Mutating a nanobody against a bacterial toxin-antitoxin protein

The nanobody covered a patch of β-strands and adjoining loops, where hydrophobic side chains lay beside charged and polar ones. This surface belonged to the target, the cytotoxic translational repressor of a bacterial toxin-antitoxin stability system.

Target sequence: MVKIQKILEKKEIVIELKKRDLIKQYRKAKQYLLQGNTLQTKFKERHPKGSGIWYFRINKQYRALGVFNDEGDLIIFKIDNHQ

Starting nanobody: EVQLVESGGGVVQPGRSLRLSCAASGFTFSSYIMHWVRQAPGKGLEWIGWIYSGGISGYNPSLKSLVTISRDDSTNTLYLQMNSLRAEDTAIYYCARDAGKGPEIRFDYWGKGTLVTVSS

A model of the two together, with the target as the first chain:
């Protein structure tokens, strides 16, 4: 099980989440991840293993992409449309 | 129309370095994760690494010590620096645009590739 120390967002991510009206759903997903609930959010590394790009589900349509820093923080750098 | 054009390939001696370029056009380059992928003769595709704007990147662990990916968003150019080249690095090298969808890395556009031959 991958442990997440903190989840941090690049500045433009907060702006995009507001623009797309995703703030509440993102905060809920973030809370689940910080509590260690990776199955409900579908948190995983994008294939192939070792890619270093991690994602989790915000809702049916949107995913957040992140990368770990050396401290074990997940840095969210992109919001992707799954569909 | 999206275009990706690789250049910089050629014949090099083992132990040498080579930098490949990929010129991108027809899309907002800074908004996309970009990848390098290679295909050795008679082999499948091998993913090398990715880079996003702001310098965030990741590499195939088996190649991490041998390669460096960079990008220049002001010129819409992606780079692959390869050092200490070996015969097994002989391949066609492709740049590719991340499709941005799903639990697996997928590419919606790629270039025609540039051939690197490492031969003594």
């Amino acid at each position: 099980m991958v442990k997440i120390q903190k989840i941090l967002e690049k500045k433009e991510i907060v702006i995009e989440l507001k623009k797309r009206d995703l703030i509440k759903q993102y905060r809920k997903a973030k809370q689940y991840l910080l509590q260690g609930n990776t199955l409900q959010t579908k948190f995983k590394e994008r294939h192939p293993k070792g890619s270093g790009i991690w994602y989790f589900r915000i809702n049916k349509q949107y995913r957040a992409l992140g990368v770990f820093n050396d401290e074990g923080d997940l840095i969210i750098f992109k919001i992707d449309n799954h569909q | 129309e999206v275009q990706l054009v690789e250049s910089g390939g050629g014949v090099v001696q083992p132990g040498r370095s080579l930098r490949l370029s990929c010129a991108a056009s027809g899309f907002t380059f800074s908004s996309y994760i970009m990848h390098w992928v290679r295909q050795a003769p008679g082999k499948g595709l091998e993913w090398i690494g990715w880079i996003y704007s702001g310098g965030i990147s990741g590499y195939n662990p088996s190649l991490k010590s041998l390669v460096t990916i960079s990008r220049d968003d002001s010129t819409n150019t992606l780079y692959l620096q390869m050092n200490s080249l070996r015969a097994e690095d002989t391949a066609i090298y492709y740049c590719a645009r991340d499709a941005g969808k799903g639990p697996e890395i997928r590419f919606d556009y790629w270039g025609k590739g540039t051939l690197v031959t490492v031969s003594s």

Residues are numbered sequentially along each chain, not by an antibody scheme, and every mutation was in the nanobody. All structures were predicted and all outcomes computed from their interfaces, not measured.

1. P103G changed a CDR3 proline that lay against the target's Tyr55 and shared a backbone-to-backbone hydrogen bond with its His47. Predicted affinity was about the same, and the starting design stayed. Glycine kept the hydrogen bond but lost Tyr55, suggesting that the proline ring contributed little.

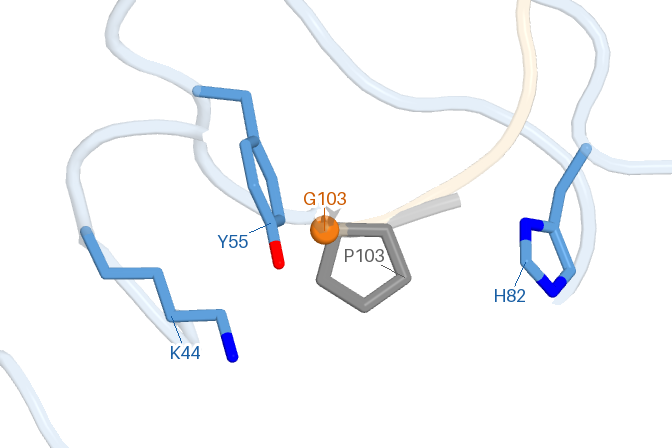
P103G, with the old side chain in gray, the new residue in orange and the target's Lys44, Tyr55 and His82 in blue. These views use one predicted model apiece and draw its polar contacts as dashes; the text counts only contacts that most of the models share.

2. I33L altered Ile33 in CDR1, which rested on the target's Phe77 and Lys78. The candidate came out level in the prediction and was not kept. Leucine touched the same residues, so a differently branched hydrocarbon of equal size seemed to serve as well.

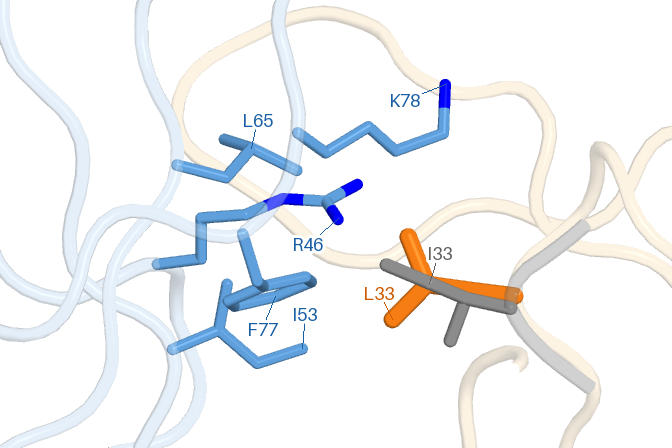
I33L with target residues Ile53, Leu65, Phe77 and Lys78.

3. I33D put aspartate in place of that same isoleucine beside the target's Phe77 and Lys78. It was predicted to bind far worse, and no reliable binding arrangement emerged. Despite the nearby lysine, a carboxylate probably paid too much for shedding water next to a phenyl ring.

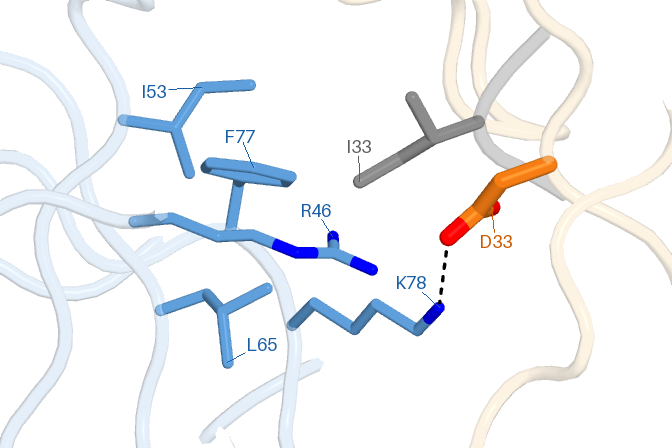
I33D with target residues Arg46, Phe77 and Lys78.

4. W50L replaced Trp50 in CDR2, which hydrogen-bonded to the backbone of the target's Ser51 and pressed against its Ile53 and Phe77. Predicted affinity was far lower. The complex could not be modelled with confidence, but leucine lacks both the indole's hydrogen-bond donor and its broad face, and either loss could have mattered.

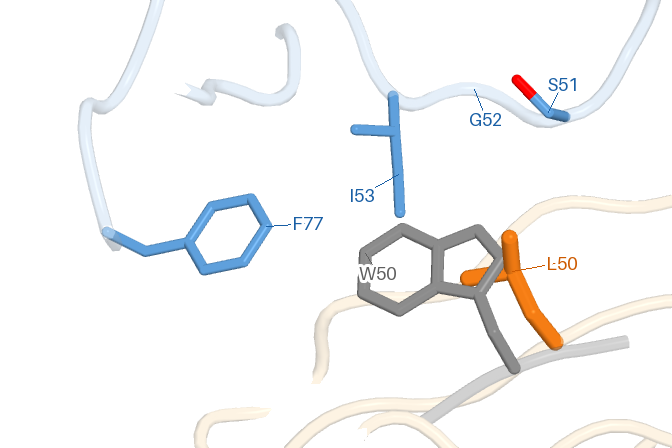
W50L with target residues Ser51, Gly52, Ile53 and Phe77.

5. Y52Q exchanged Tyr52 in CDR2, which leaned on the target's Phe77 and Lys78, for glutamine. The candidate came out behind in the prediction. Its placement on the target was uncertain, though a polar amide was plausibly a poor substitute for the ring's nonpolar surface.

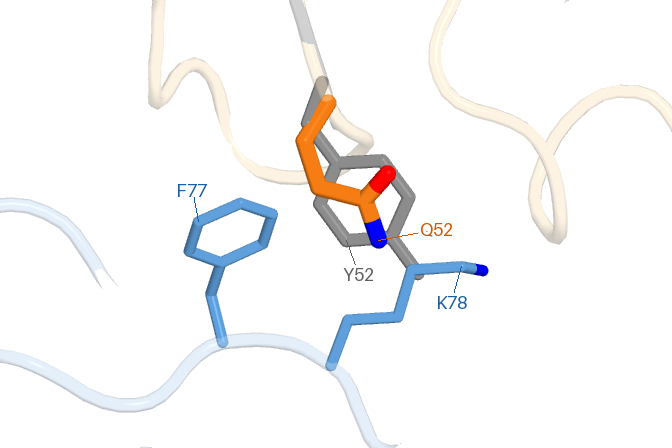
Y52Q with target residues Phe77 and Lys78.

6. Y52M substituted methionine for the same tyrosine on the target's Phe77 and Lys78. This candidate was predicted to bind better and became the best design so far. Met52 reached the target's Val67, Ile75 and Phe77, a hydrophobic strand surface that a flexible chain probably fitted better than a rigid ring. Other contacts shifted too: the nanobody's Trp50 traded Phe77 for Gly52 on the target, its Ile56 left Lys10 and Phe77 for Asn69, and its Lys101 gained a backbone hydrogen bond to the target's Arg46.

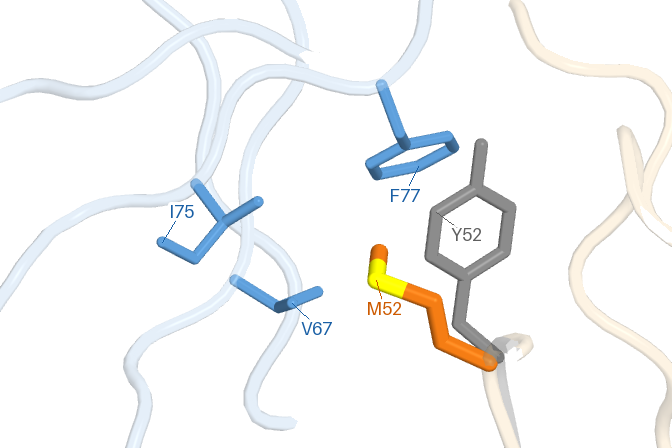
Y52M, with the old binder laid onto the new pose, and target residues Val67, Ile75 and Phe77.

7. E104G removed the side chain of Glu104 in CDR3, a residue that touched the target's His47 and made a backbone hydrogen bond to its Arg46. The mutation was computed to be neutral and was not adopted. The hydrogen bond survived, while the His47 contact went, as did one between the nanobody's Ile105 and the target's Ile53. The side chain appeared dispensable.

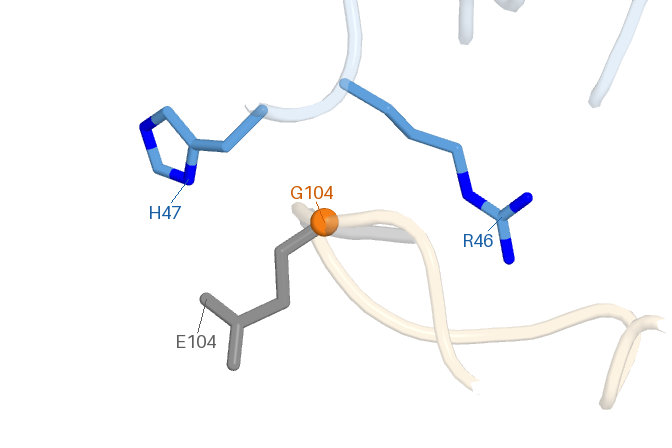
E104G with target residues Arg46 and His47.

8. W50I placed isoleucine at Trp50, which now lay against the target's Gly52, Ile53 and Val67 while still bonding to the Ser51 backbone. The candidate came out far behind in the prediction and gave no trustworthy pose. Like leucine, isoleucine was hydrophobic but presumably could neither span this site nor supply the hydrogen bond.

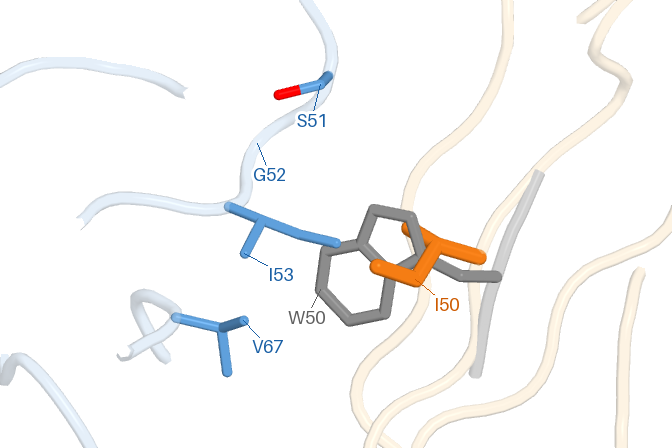
W50I, laid onto the earlier design's pose, with target residues Ser51, Gly52, Ile53 and Val67.

9. I56F enlarged Ile56 in CDR2, which contacted the target's Val67 and Asn69. The mutation was expected to hurt binding badly. Phenylalanine kept both partners and added the target's Phe68 and Ile75, while the nanobody's Ile105 lost the target's Ile53. These contacts did not explain so large a setback, although the ring may have strained the surrounding fit.

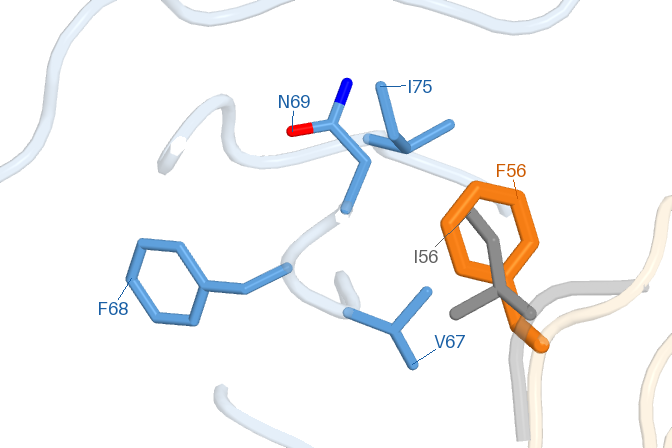
I56F with target residues Val67, Phe68, Asn69 and Ile75.

10. I33W introduced tryptophan at Ile33, whose target partner was now Phe77. It was computed to be highly unfavorable, and the binding geometry was left unresolved. Since leucine had been tolerated, the indole was probably too bulky for the space.

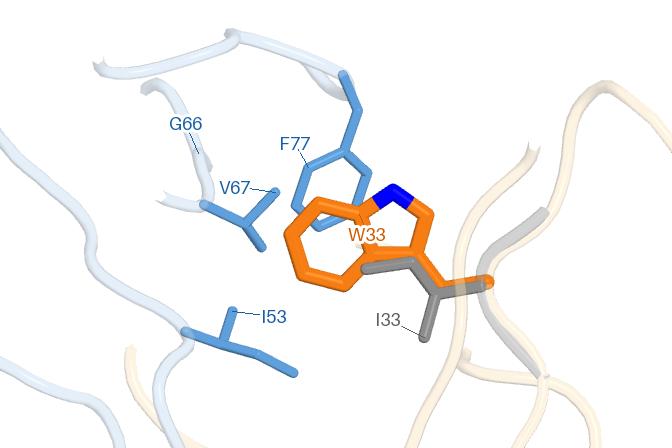
I33W, laid onto the earlier design's pose, with target residues Ile53, Gly66, Val67 and Phe77.

11. P103G was tried again, now alongside Met52, with the proline still touching the target's Tyr55 and bonding to its His47 backbone. Predicted binding hardly changed, and proline stayed. The His47 bond persisted, but the Tyr55 contact disappeared, and the nanobody's Glu104 and Ile105 lost their respective links to the target's Arg46 and Ile53. This part of the loop seemed to tolerate some loosening.

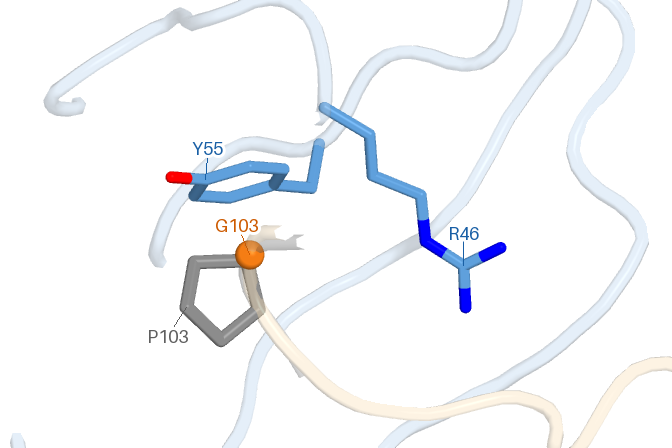
P103G with target residues Arg46 and Tyr55.

12. G58F added a phenylalanine side chain at Gly58 in CDR2, which had no consistent contact with the target. Predicted affinity was higher, and Phe58 joined Met52 in the best design so far. The ring settled on the target's Ser51 and Gly52, small residues whose exposed backbone likely suited a flat face. Elsewhere, the nanobody's Tyr32, Ile33 and Ile105 gained contacts with the target's Lys78, Ile53 and Arg46, respectively, while its framework Trp47 left Ser51.

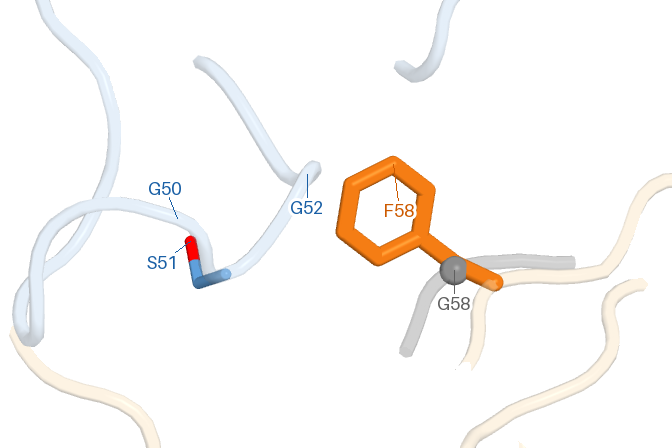
G58F with target residues Gly50, Ser51 and Gly52.

13. I56V trimmed one carbon from Ile56, which still met the target's Val67 and Asn69. The candidate was predicted to bind about equally well and was set aside. Valine only grazed the target's Val67, Phe68, Asn69 and Ile75. Taken with I56F, this suggested that avoiding bulk mattered more here than close packing.

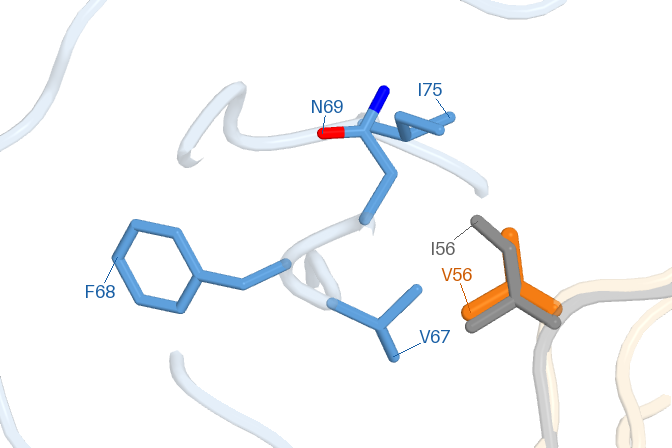
I56V with target residues Val67, Phe68, Asn69 and Ile75.

14. G100E put glutamate at Gly100 in CDR3, which only brushed the target's Arg46, Leu65, Lys78 and Asp80. The candidate came out ahead in the prediction and became the best design so far. Glu100 lay along the target's Phe77 and Lys78, although the nanobody's Tyr32 lost Lys78 and its Ser30 and Ser53 lost hydrogen bonds to the target's Lys10. The added packing probably outweighed these losses, perhaps aided by attraction to Lys78, though no salt bridge appeared.

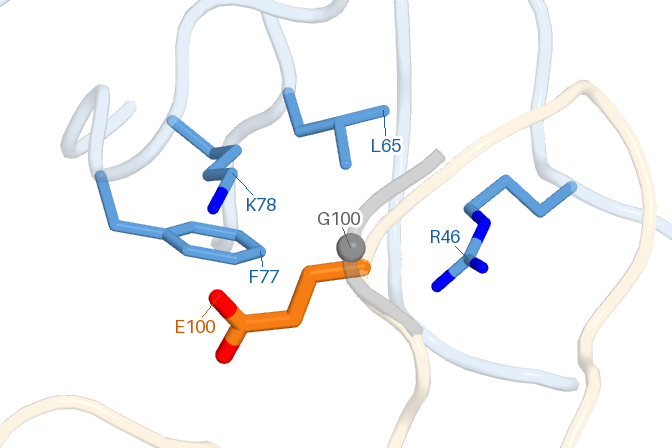
G100E with target residues Arg46, Leu65, Phe77 and Lys78.

15. E104G was repeated on this design, where Glu104 made only its backbone hydrogen bond to the target's Arg46. It was expected neither to help nor to hurt, so glutamate remained. Glycine preserved the bond, and the nanobody's Pro103 gained packing and backbone hydrogen bonding with the target's His47. Again, the glutamate side chain seemed to add little.

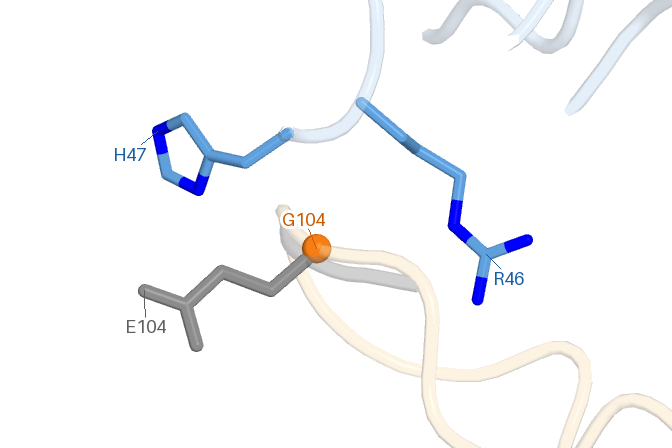
E104G with target residues Arg46 and His47.

16. M52F swapped Met52, which sat on the target's Val67, Ile75 and Phe77, for phenylalanine. The candidate was predicted to bind worse, and methionine stayed. Phe52 touched the target's Phe77 and Lys78, as tyrosine had. The nanobody's Trp50 moved from Gly52 back to Phe77 on the target, and its Ile56 from Asn69 back to Lys10. Its Glu100 lost Phe77, while its Ser31 gained a backbone hydrogen bond to Lys78. An aromatic ring here apparently promoted the earlier, less favorable arrangement.

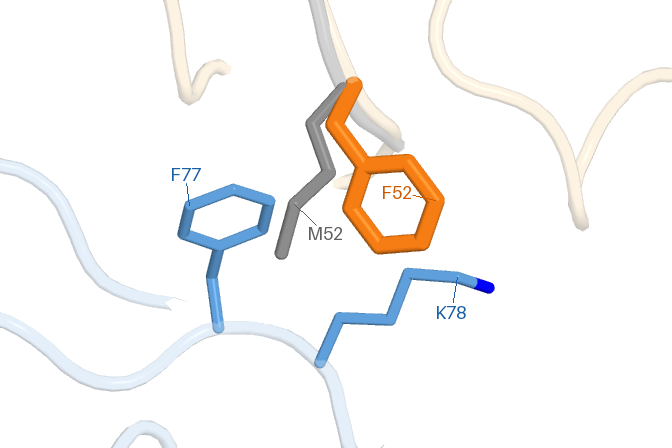
M52F, with the old binder laid onto the new pose, and target residues Phe77 and Lys78.

The best design overall was Y52M+G58F+G100E. It was predicted to bind far better than the starting nanobody, with moderate confidence in the modelled interface.

Final nanobody: EVQLVESGGGVVQPGRSLRLSCAASGFTFSSYIMHWVRQAPGKGLEWIGWIMSGGISFYNPSLKSLVTISRDDSTNTLYLQMNSLRAEDTAIYYCARDAEKGPEIRFDYWGKGTLVTVSS

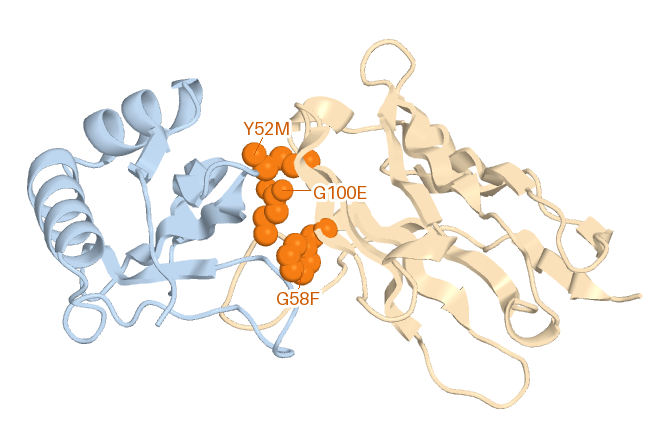
The whole final complex, with the target in pale blue, the nanobody in pale orange and the side chains that differ from the start as orange spheres.

Against this target, the predictions favored a hydrophobic center of closely matched shapes. That meant flexible methionine at nanobody position 52 over the target's Val67, Ile75 and Phe77, and isoleucine or leucine at 33 beside Phe77. The target's Ser51 and Gly52 were best covered by tryptophan at 50 and phenylalanine at 58, while glutamate at 100 suited its Phe77 and Lys78. Isoleucine or valine sufficed at 56.

CDR3 held the target's Arg46 and His47 through backbone hydrogen bonds, and positions 103 and 104 each tolerated glycine. The nanobody's Asp98 formed a salt bridge with Arg46 and its Ile105 lay along the same target loop, but neither was tested by mutation. The predictions argued against aspartate or tryptophan at 33, leucine or isoleucine at 50, glutamine or an aromatic ring at 52, and phenylalanine at 56.